Nanobody variants against arsenite methyltransferase

Target, arsenite methyltransferase: MFGIRKKALRAMSPGEIKEAVKAKYSRVAKEPCAPFNFPVGRDFALKVGYPEEILNTLPSSMYESFTGANNPQALAELKEGETVLDLGCGAGLDIYFYAKALGCQGRAYGLDISEDMVKKARINMEQAEIKNVEIKCGHSDRLPFTDNFFDVVASNGIYNLSPDKEAVMQEVYRVLKPGGRTVFCEIVLKEKAPKELKKNIDDWFRCIGGALSEEEFFSLMQKAGFKNIAIISKVRNARTGHPLAVCANARAYKP

Starting nanobody, numbered sequentially along the chain: QVQLQESGGGLVQAGGSLRLSCAASAADFSYYAMGWYRQAPGKERAAAAAAQPDGRTIAADSVKGRFTISRDNAKNTVYLQMNSLKPEDTAVYYCAALFFMYGGSEYWGQGTQVTVSS

Modelled complex:
């Protein structure tokens, strides 16, 4: 009930954090009309650069639950025929664009921890007549795919929601083909996170409680084995007003 | 801390109207997303409408065209105008405030009963 006091973030196990994230984002899927403490929906997608003309041709269910960090489409540089994973696919806005770019010879996969998001994404792809797509429910730190399967792993605001970012990066590296790439939009901090950001689960849902500094993020990617790690651009964080937060648009390669 | 106080509930006949108010004790009211939830007997609580900090509003499909949320930042108050009420709108209505910046929390009112008779 509404009187239930939220546990302090420090007292939560990794499993409890995952369940809280799942529950919050399942609400985004089921009740996009609810008030959230982070931006959701069409106006936010427009703010981060999704083209209005294209959104106008889509059913509202495609974009009403959108809550990514930025627009990763140009960053991915997809080629027809590639195999792509959208990690944290939500209701499917990004994977729609990926599947279109890949053409009939390519294939897009989506993964989300929320079964409600997965169900919504599947319906959205059926309604949009997208046939080169498969959407799974699962965890980002234990991907249900074999080694060396994807040309590209893309993500849009997923790392900061994970309590074990090293495991996520190791899994992304594992499922990428040699020579493959990961591309992502993510909130990073200009310096190490202040302690107060690690106290409140609501800041976790805003993708700043789990955020790393740029240096910490880069070091973690190097540990996983990525090479040619590049921040292509940094833009103002559209999700929160924290003075340390920026959105990094990045790419890295598996040698 | 934010305290929320709902008012304006009551008994009304089908087809009638009610206006709910929610007064908030918040220094930075304009930084809150405001919303109304409702819980009908035997059902889960469901979102009815929300007003974002920038003034944009969203309503659930079940109430679109009948319910209008609005906010008055000068009075720290959010409203729900409910028209063309139906018996299925009978529920306890809760006001909610969710801080859009860092460091904040979510807050809930105690609820106000709306009963729509046939």
């Amino acid at each position: 009930m509404f009187g239930i006091r939220k546990k302090a973030l420090r007292a939560m196990s990794p499993g409890e954090i995952k369940e809280a994230v799942k529950a919050k984002y399942s609400r985004v899927a089921k009740e996009p009309c609810a008030p959230f403490n982070f931006p959701v929906g069409r106006d936010f997608a427009l703010k981060v650069g999704y083209p209005e003309e294209i959104l106008n041709t889509l059913p509202s269910s495609m974009y009403e639950s959108f809550t990514g960090a930025n627009n990763p489409q140009a960053l991915a540089e997809l080629k027809e025929g590639e195999t792509v994973l959208d990690l944290g696919c939500g209701a499917g806005l990004d994977i729609y664009f990926y599947a279109k770019a890949l053409g009939c010879q390519g294939r897009a996969y989506g993964l989300d921890i929320s079964e409600d998001m997965v169900k919504k994404a599947r319906i959205n792809m059926e309604q949009a007549e997208i046939k080169n797509v498969e959407i799974k429910c699962g965890h980002s730190d234990r991907l249900p795919f074999t080694d060396n399967f994807f040309d590209v792993v893309a993500s849009n605001g997923i790392y900061n929601l994970s309590p074990d970012k090293e495991a996520v990066m190791q899994e992304v590296y594992r499922v990428l083909k040699p020579g493959g790439r990961t591309v992502f939009c993510e909130i990073v901090l200009k310096e190490k996170a202040p302690k107060e950001l690690k106290k409140n689960i609501d800041d976790w849902f805003r993708c700043i409680g789990g955020a790393l500094s740029e240096e910490e993020f880069f070091s973690l990617m190097q540990k996983a084995g990525f090479k040619n790690i590049a921040i292509i651009s940094k833009v103002r964080n559209a999700r929160t007003g924290h003075p340390l937060a920026v959105c990094a648009n990045a790419r890295a390669y598996k040698p | 801390q934010v305290q929320l106080q709902e008012s304006g509930g009551g008994l009304v006949q089908a087809g009638g109207s009610l206006r709910l108010s929610c007064a908030a004790s918040a220094a930075d009211f304009s930084y809150y997303a405001m919303g109304w939830y409702r819980q009908a007997p035997g059902k889960e609580r469901a979102a009815a409408a929300a007003a974002q900090p920038d003034g944009r509003t969203i309503a659930a499909d079940s109430v679109k065209g009948r319910f209008t949320i609005s906010r008055d930042n000068a009075k720290n108050t959010v409203y729900l105008q409910m028209n063309s009420l139906k018996p299925e709108d009978t529920a306890v209505y809760y006001c909610a405030a969710l801080f859009f910046m860092y460091g904040g929390s979510e807050y809930w009112g105690q609820g106000t009963q709306v009963t729509v008779s046939s």

Every structure and binding outcome here comes from computation, and none has been measured by experiment.

1. A33→L seems, by prediction, to diminish affinity greatly relative to the starting nanobody. A33 sits in CDR1 and only grazes target P35 and F36. With leucine there, the complex has no reliable modelled arrangement. A light contact need not mean spare room, and the branched side chain may crowd this target loop. The starting nanobody remains the current lead.

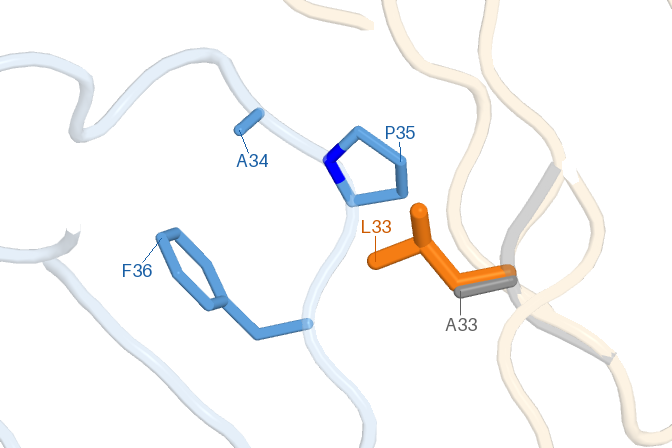
A33→L overlaid on the starting pose near target A34, P35 and F36, with the old side chain gray, the new one orange and target residues blue. Throughout, dashed lines are the polar contacts of just the one model drawn; only those that persist from model to model count as bonds in the text.

2. It would seem that R56→H leaves predicted affinity for the target higher. In CDR2, R56 lies against D43 on a target helix and forms a salt bridge with it. Histidine keeps the packing and makes a hydrogen bond instead, so a shorter polar side chain apparently serves this aspartate well. Elsewhere, binder E106 stops packing on target K6 but escapes the like charge of target D202. Binder Y37 loses its hydrogen bond to target R27, and binder R45 comes close to that same positive residue. These mixed changes offer no single explanation. H56 is carried forward into the current lead.

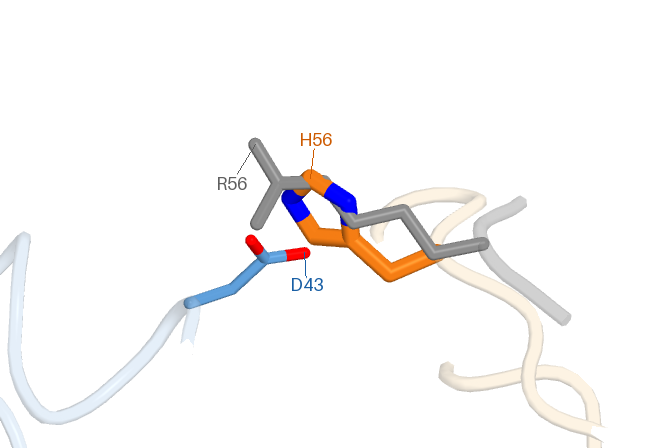
R56→H beside target D43.

3. The computed binding call for L98→G with F100→M is a large loss. These CDR3 residues cover neighbouring parts of one target loop: L98 rests on P35, F36 and N37, and F100 on F36 through P39. The variant cannot be placed on the target with confidence. Glycine removes a hydrophobic side chain and methionine replaces a flat ring with a flexible chain. Either could loosen the fit, and their effects cannot be separated here.

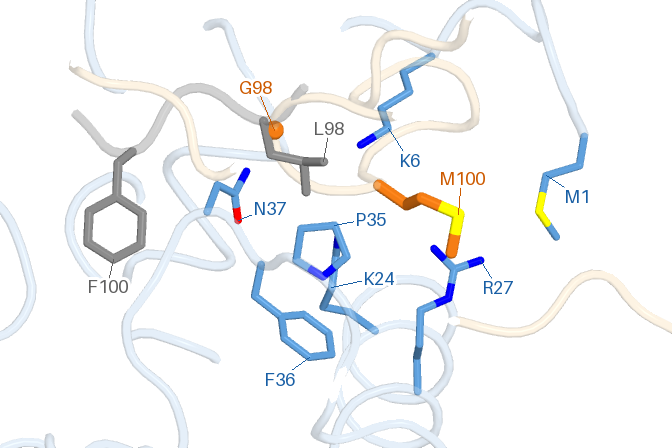
L98→G and F100→M overlaid on the current lead's pose, with target residues including P35, F36 and N37.

4. The variant with L98→A and G103→A is built from the current lead. Toward the target, it is predicted to be much the weaker binder. In the lead, L98 packs against target P35 to N37, while the backbone of G103, further along CDR3, hydrogen-bonds to target D203. No dependable pose emerges for the variant. One swap trims a packing side chain and the other adds a methyl group beside a backbone contact, so either might be responsible.

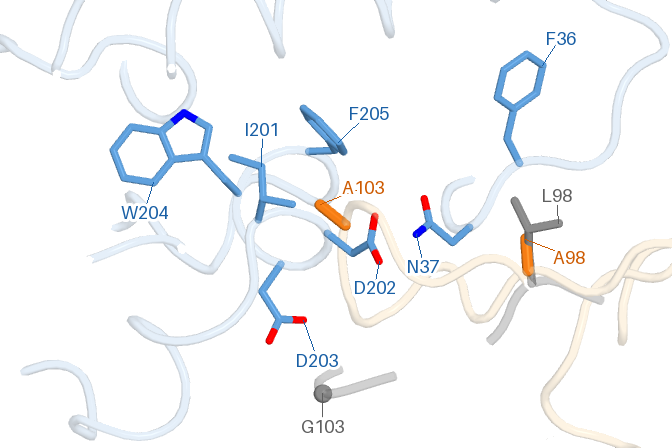
L98→A and G103→A overlaid on the current lead's pose, near target F36, N37, D202 and D203.

5. Next comes F100→R, which is expected to hurt binding badly. The phenylalanine lies along target F36, N37, F38 and P39, a largely nonpolar stretch suited to an aromatic ring. With arginine, the placement of the nanobody becomes uncertain. A charged group is probably a poor substitute on this surface.

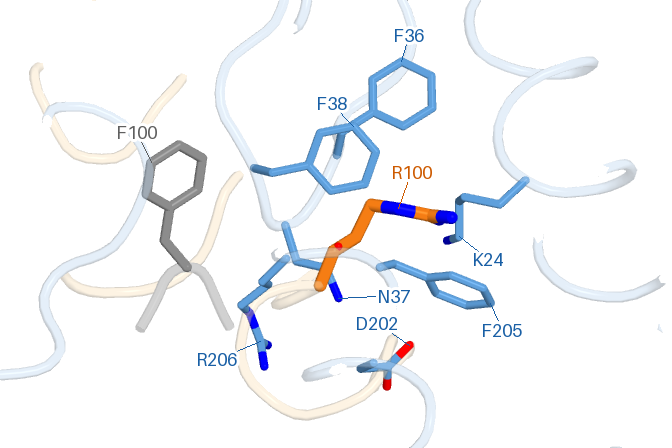
F100→R overlaid on the current lead's pose, among target residues including F36, N37, F38 and R206.

6. G104→Y counts as a heavy loser for predicted binding. G104 in CDR3 uses its backbone to hydrogen-bond with target N200 and R206, and the tyrosine variant has no trustworthy bound structure. Glycine allows close approach and backbone angles that other residues disfavor, and a bulky ring could spoil both.

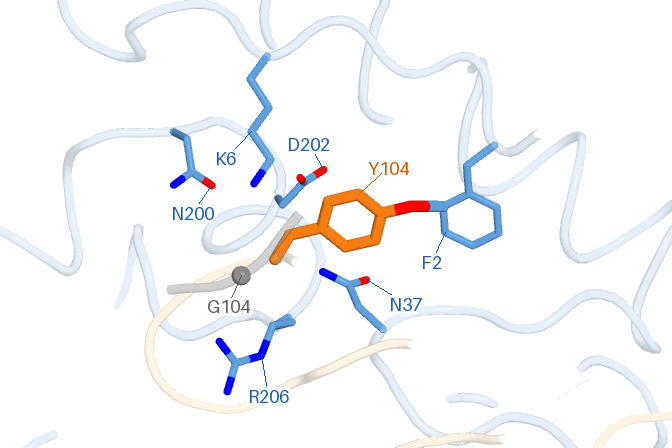
G104→Y with target residues including N200, D202 and R206.

7. Y102→K seems to cut modelled affinity sharply. This CDR3 tyrosine leans on a second target loop, at G241, H242 and P243. Lysine leaves the binding arrangement unresolved. Rings pack well against proline and histidine, and a thin, charged chain likely cannot supply the same broad surface.

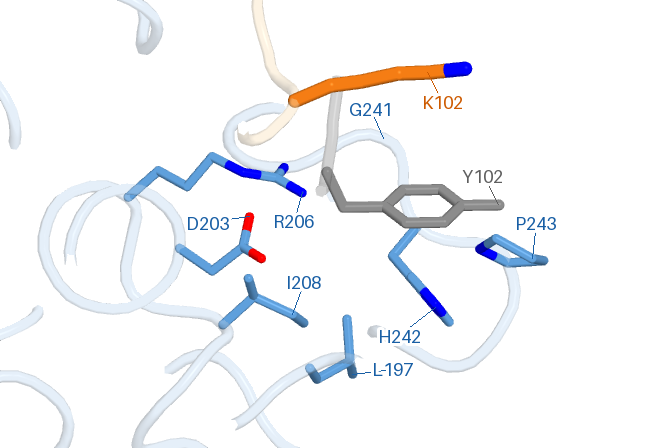
Y102→K with target residues including R206, G241, H242 and P243.

8. It would seem that S105→F leaves computed affinity far lower. S105 in CDR3 has only marginal contact with target N200 and D202, and the phenylalanine variant yields no convincing complex. Both neighbours are polar, so a large hydrophobic ring has little to gain there and may also disturb the adjacent binder glycines.

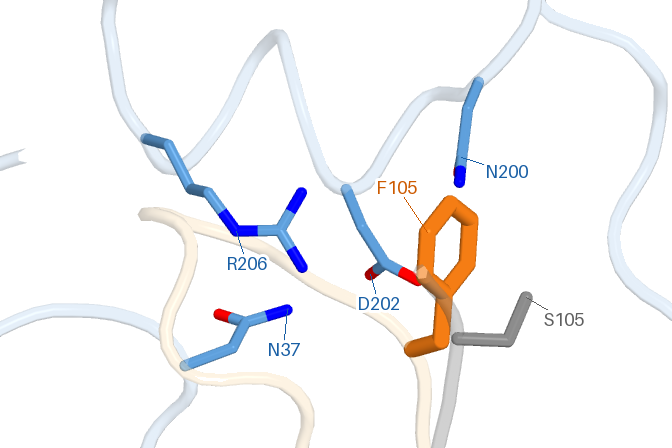
S105→F overlaid on the current lead's pose, near target N37, N200, D202 and R206.

9. The predicted binding call for G103→A alone is a large loss. The lead has a backbone hydrogen bond from this glycine to target D203, whereas the alanine variant finds no reliable position. Even a methyl group appears too much, perhaps because CDR3 needs a glycine-friendly bend against the target helix. This swap is enough to account for variant 4, which leaves the effect of L98→A unknown.

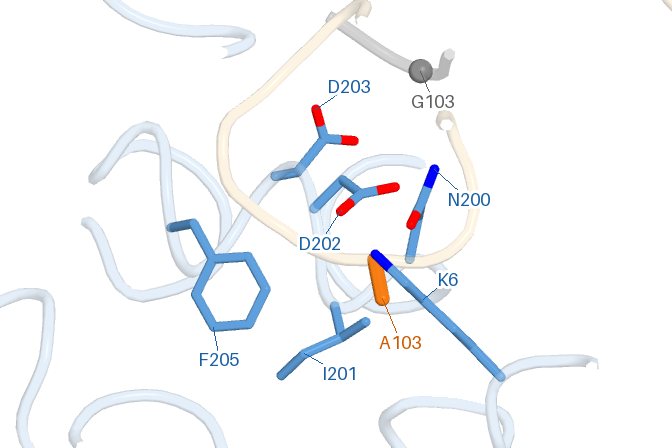
G103→A overlaid on the current lead's pose, near target N200, D202, D203 and F205.

10. The variant combining G35→N and F100→R is built from the current lead and is modelled as by far the weaker binder. G35 in CDR1 just brushes target P35, and F100 covers target F36 to P39. The variant's pose is too uncertain to read contacts from. Since F100→R does the same alone, all we learn about asparagine at binder position 35 is that it offers no rescue.

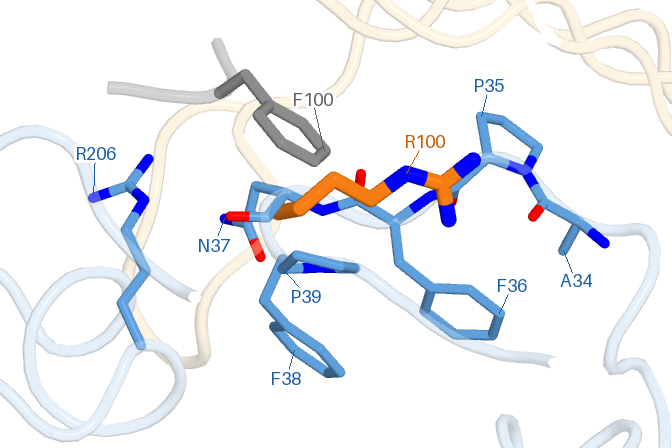
F100→R overlaid on the current lead's pose, along target A34 to P39 and near R206.

11. Next come Q52→K and F99→Y, which together are expected to help binding greatly. Q52 in CDR2 makes only faint contact with target F36. Lysine reaches target D43, packing on it and forming a salt bridge, and also hydrogen-bonds to the backbone of target V40. In CDR3, tyrosine at 99 keeps the backbone hydrogen bond that phenylalanine makes to target R206.

Binder H56 loses its hydrogen bond to D43, and binder D54 now sits near that like charge. The long, positive lysine suits both an acidic side chain and a backbone carbonyl, making it a plausible source of the gain, but neither swap is tested alone. Both join H56 in the current lead.

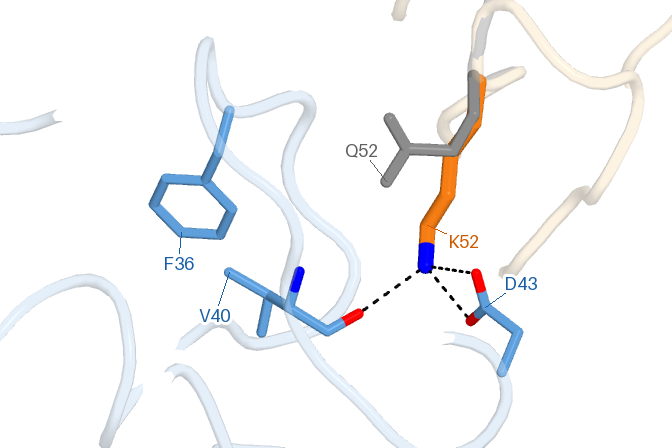
Q52→K with target F36, V40 and D43.

12. I58→V counts as a winner for predicted binding. This CDR2 position packs on target C33 before and after the swap, so valine holds the nonpolar contact with one carbon fewer. Meanwhile CDR3 loses the packing of Y102 on target L197, the backbone hydrogen bond from G104 to target R206, and a hydrogen bond from S105 to target D202. The contacts do not explain the improvement. V58 is carried forward.

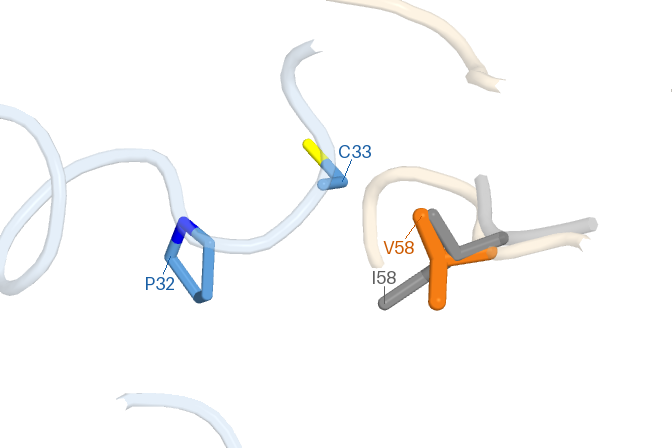
I58→V beside target P32 and C33.

13. A50→R seems to reduce predicted affinity steeply. The methyl group of A50 in CDR2 sits against target P35, and the arginine variant settles into no credible pose. As with binder position 33, space next to this proline is probably tight, and arginine brings a charge as well as bulk.

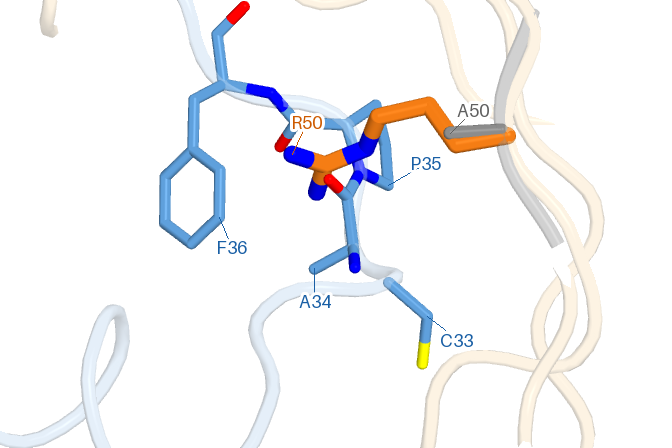
A50→R overlaid on the current lead's pose, near target C33, A34, P35 and F36.

14. It would seem that M34→I with F100→N leaves modelled affinity far lower. M34 in CDR1 scarcely meets target P35, while F100 lines target F36 to P39. No firm placement results for the pair. Trading the ring for a small polar amide is the likelier cause, given variant 5, though isoleucine could also alter the nanobody's internal packing.

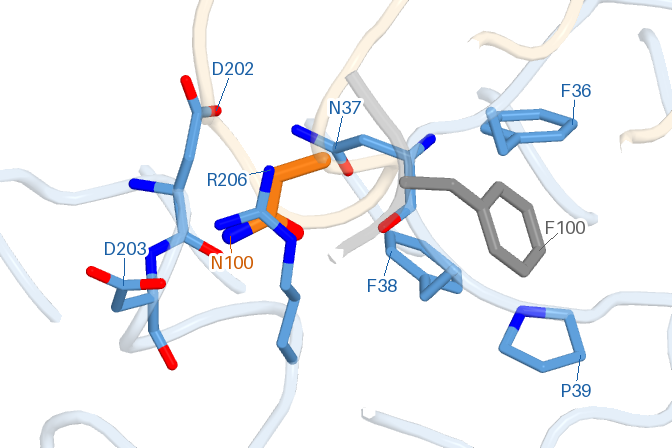
F100→N overlaid on the current lead's pose, with target residues including F36, N37, F38 and P39.

15. The computed binding call for F100→P is a large loss. Phenylalanine spans target F36 to P39, and with proline the interface can no longer be modelled reliably. Proline is nonpolar, but it has little reach and constrains the CDR3 backbone. Every variant that replaces F100 fares poorly, which suggests that the ring's size and shape matter.

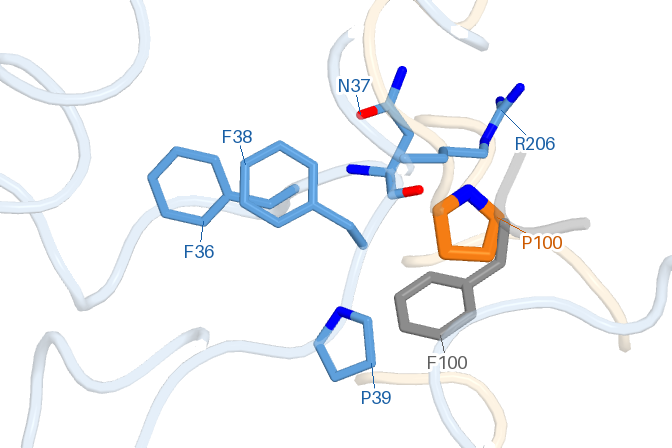
F100→P overlaid on the current lead's pose, near target F36 to P39 and R206.

The best design overall is variant 12, carrying Q52→K, R56→H, I58→V and F99→Y. It is predicted to bind far better than the starting nanobody, and its interface is modelled with confidence.

Final sequence: QVQLQESGGGLVQAGGSLRLSCAASAADFSYYAMGWYRQAPGKERAAAAAAKPDGHTVAADSVKGRFTISRDNAKNTVYLQMNSLKPEDTAVYYCAALYFMYGGSEYWGQGTQVTVSS

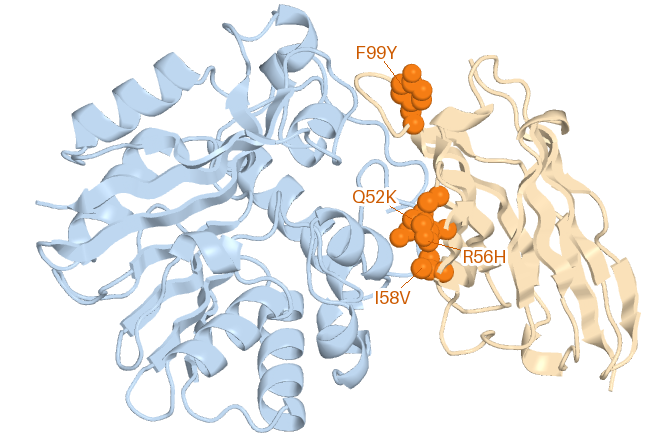
The whole final complex, with the target pale blue, the binder pale orange and side chains that differ from the start as orange spheres.

The predictions favor a binder that fits closely along the target loop from E31 to P39. Binder F100 and L98 provide aromatic and aliphatic packing there, while small A47, A50 and V58 lie against the first half of the loop, joined by Y37 at target P35. An aromatic residue at binder position 102 suits target G241 to P243. At target D43, the favored arrangement is a lysine salt bridge from binder position 52, with histidine packing from 56.

Target D203 and R206 take hydrogen bonds from the binder backbone at positions 99, 101 and 103, and glycine is favored at 103 and 104. Binder R45 and W108 on target F2, and the salt bridge from binder E106 to target K6, complete the modelled interface, although no swap tests them. The predictions argue against replacing the rings at 100 and 102, enlarging the alanines at 33 and 50, or adding bulk at 103 to 105.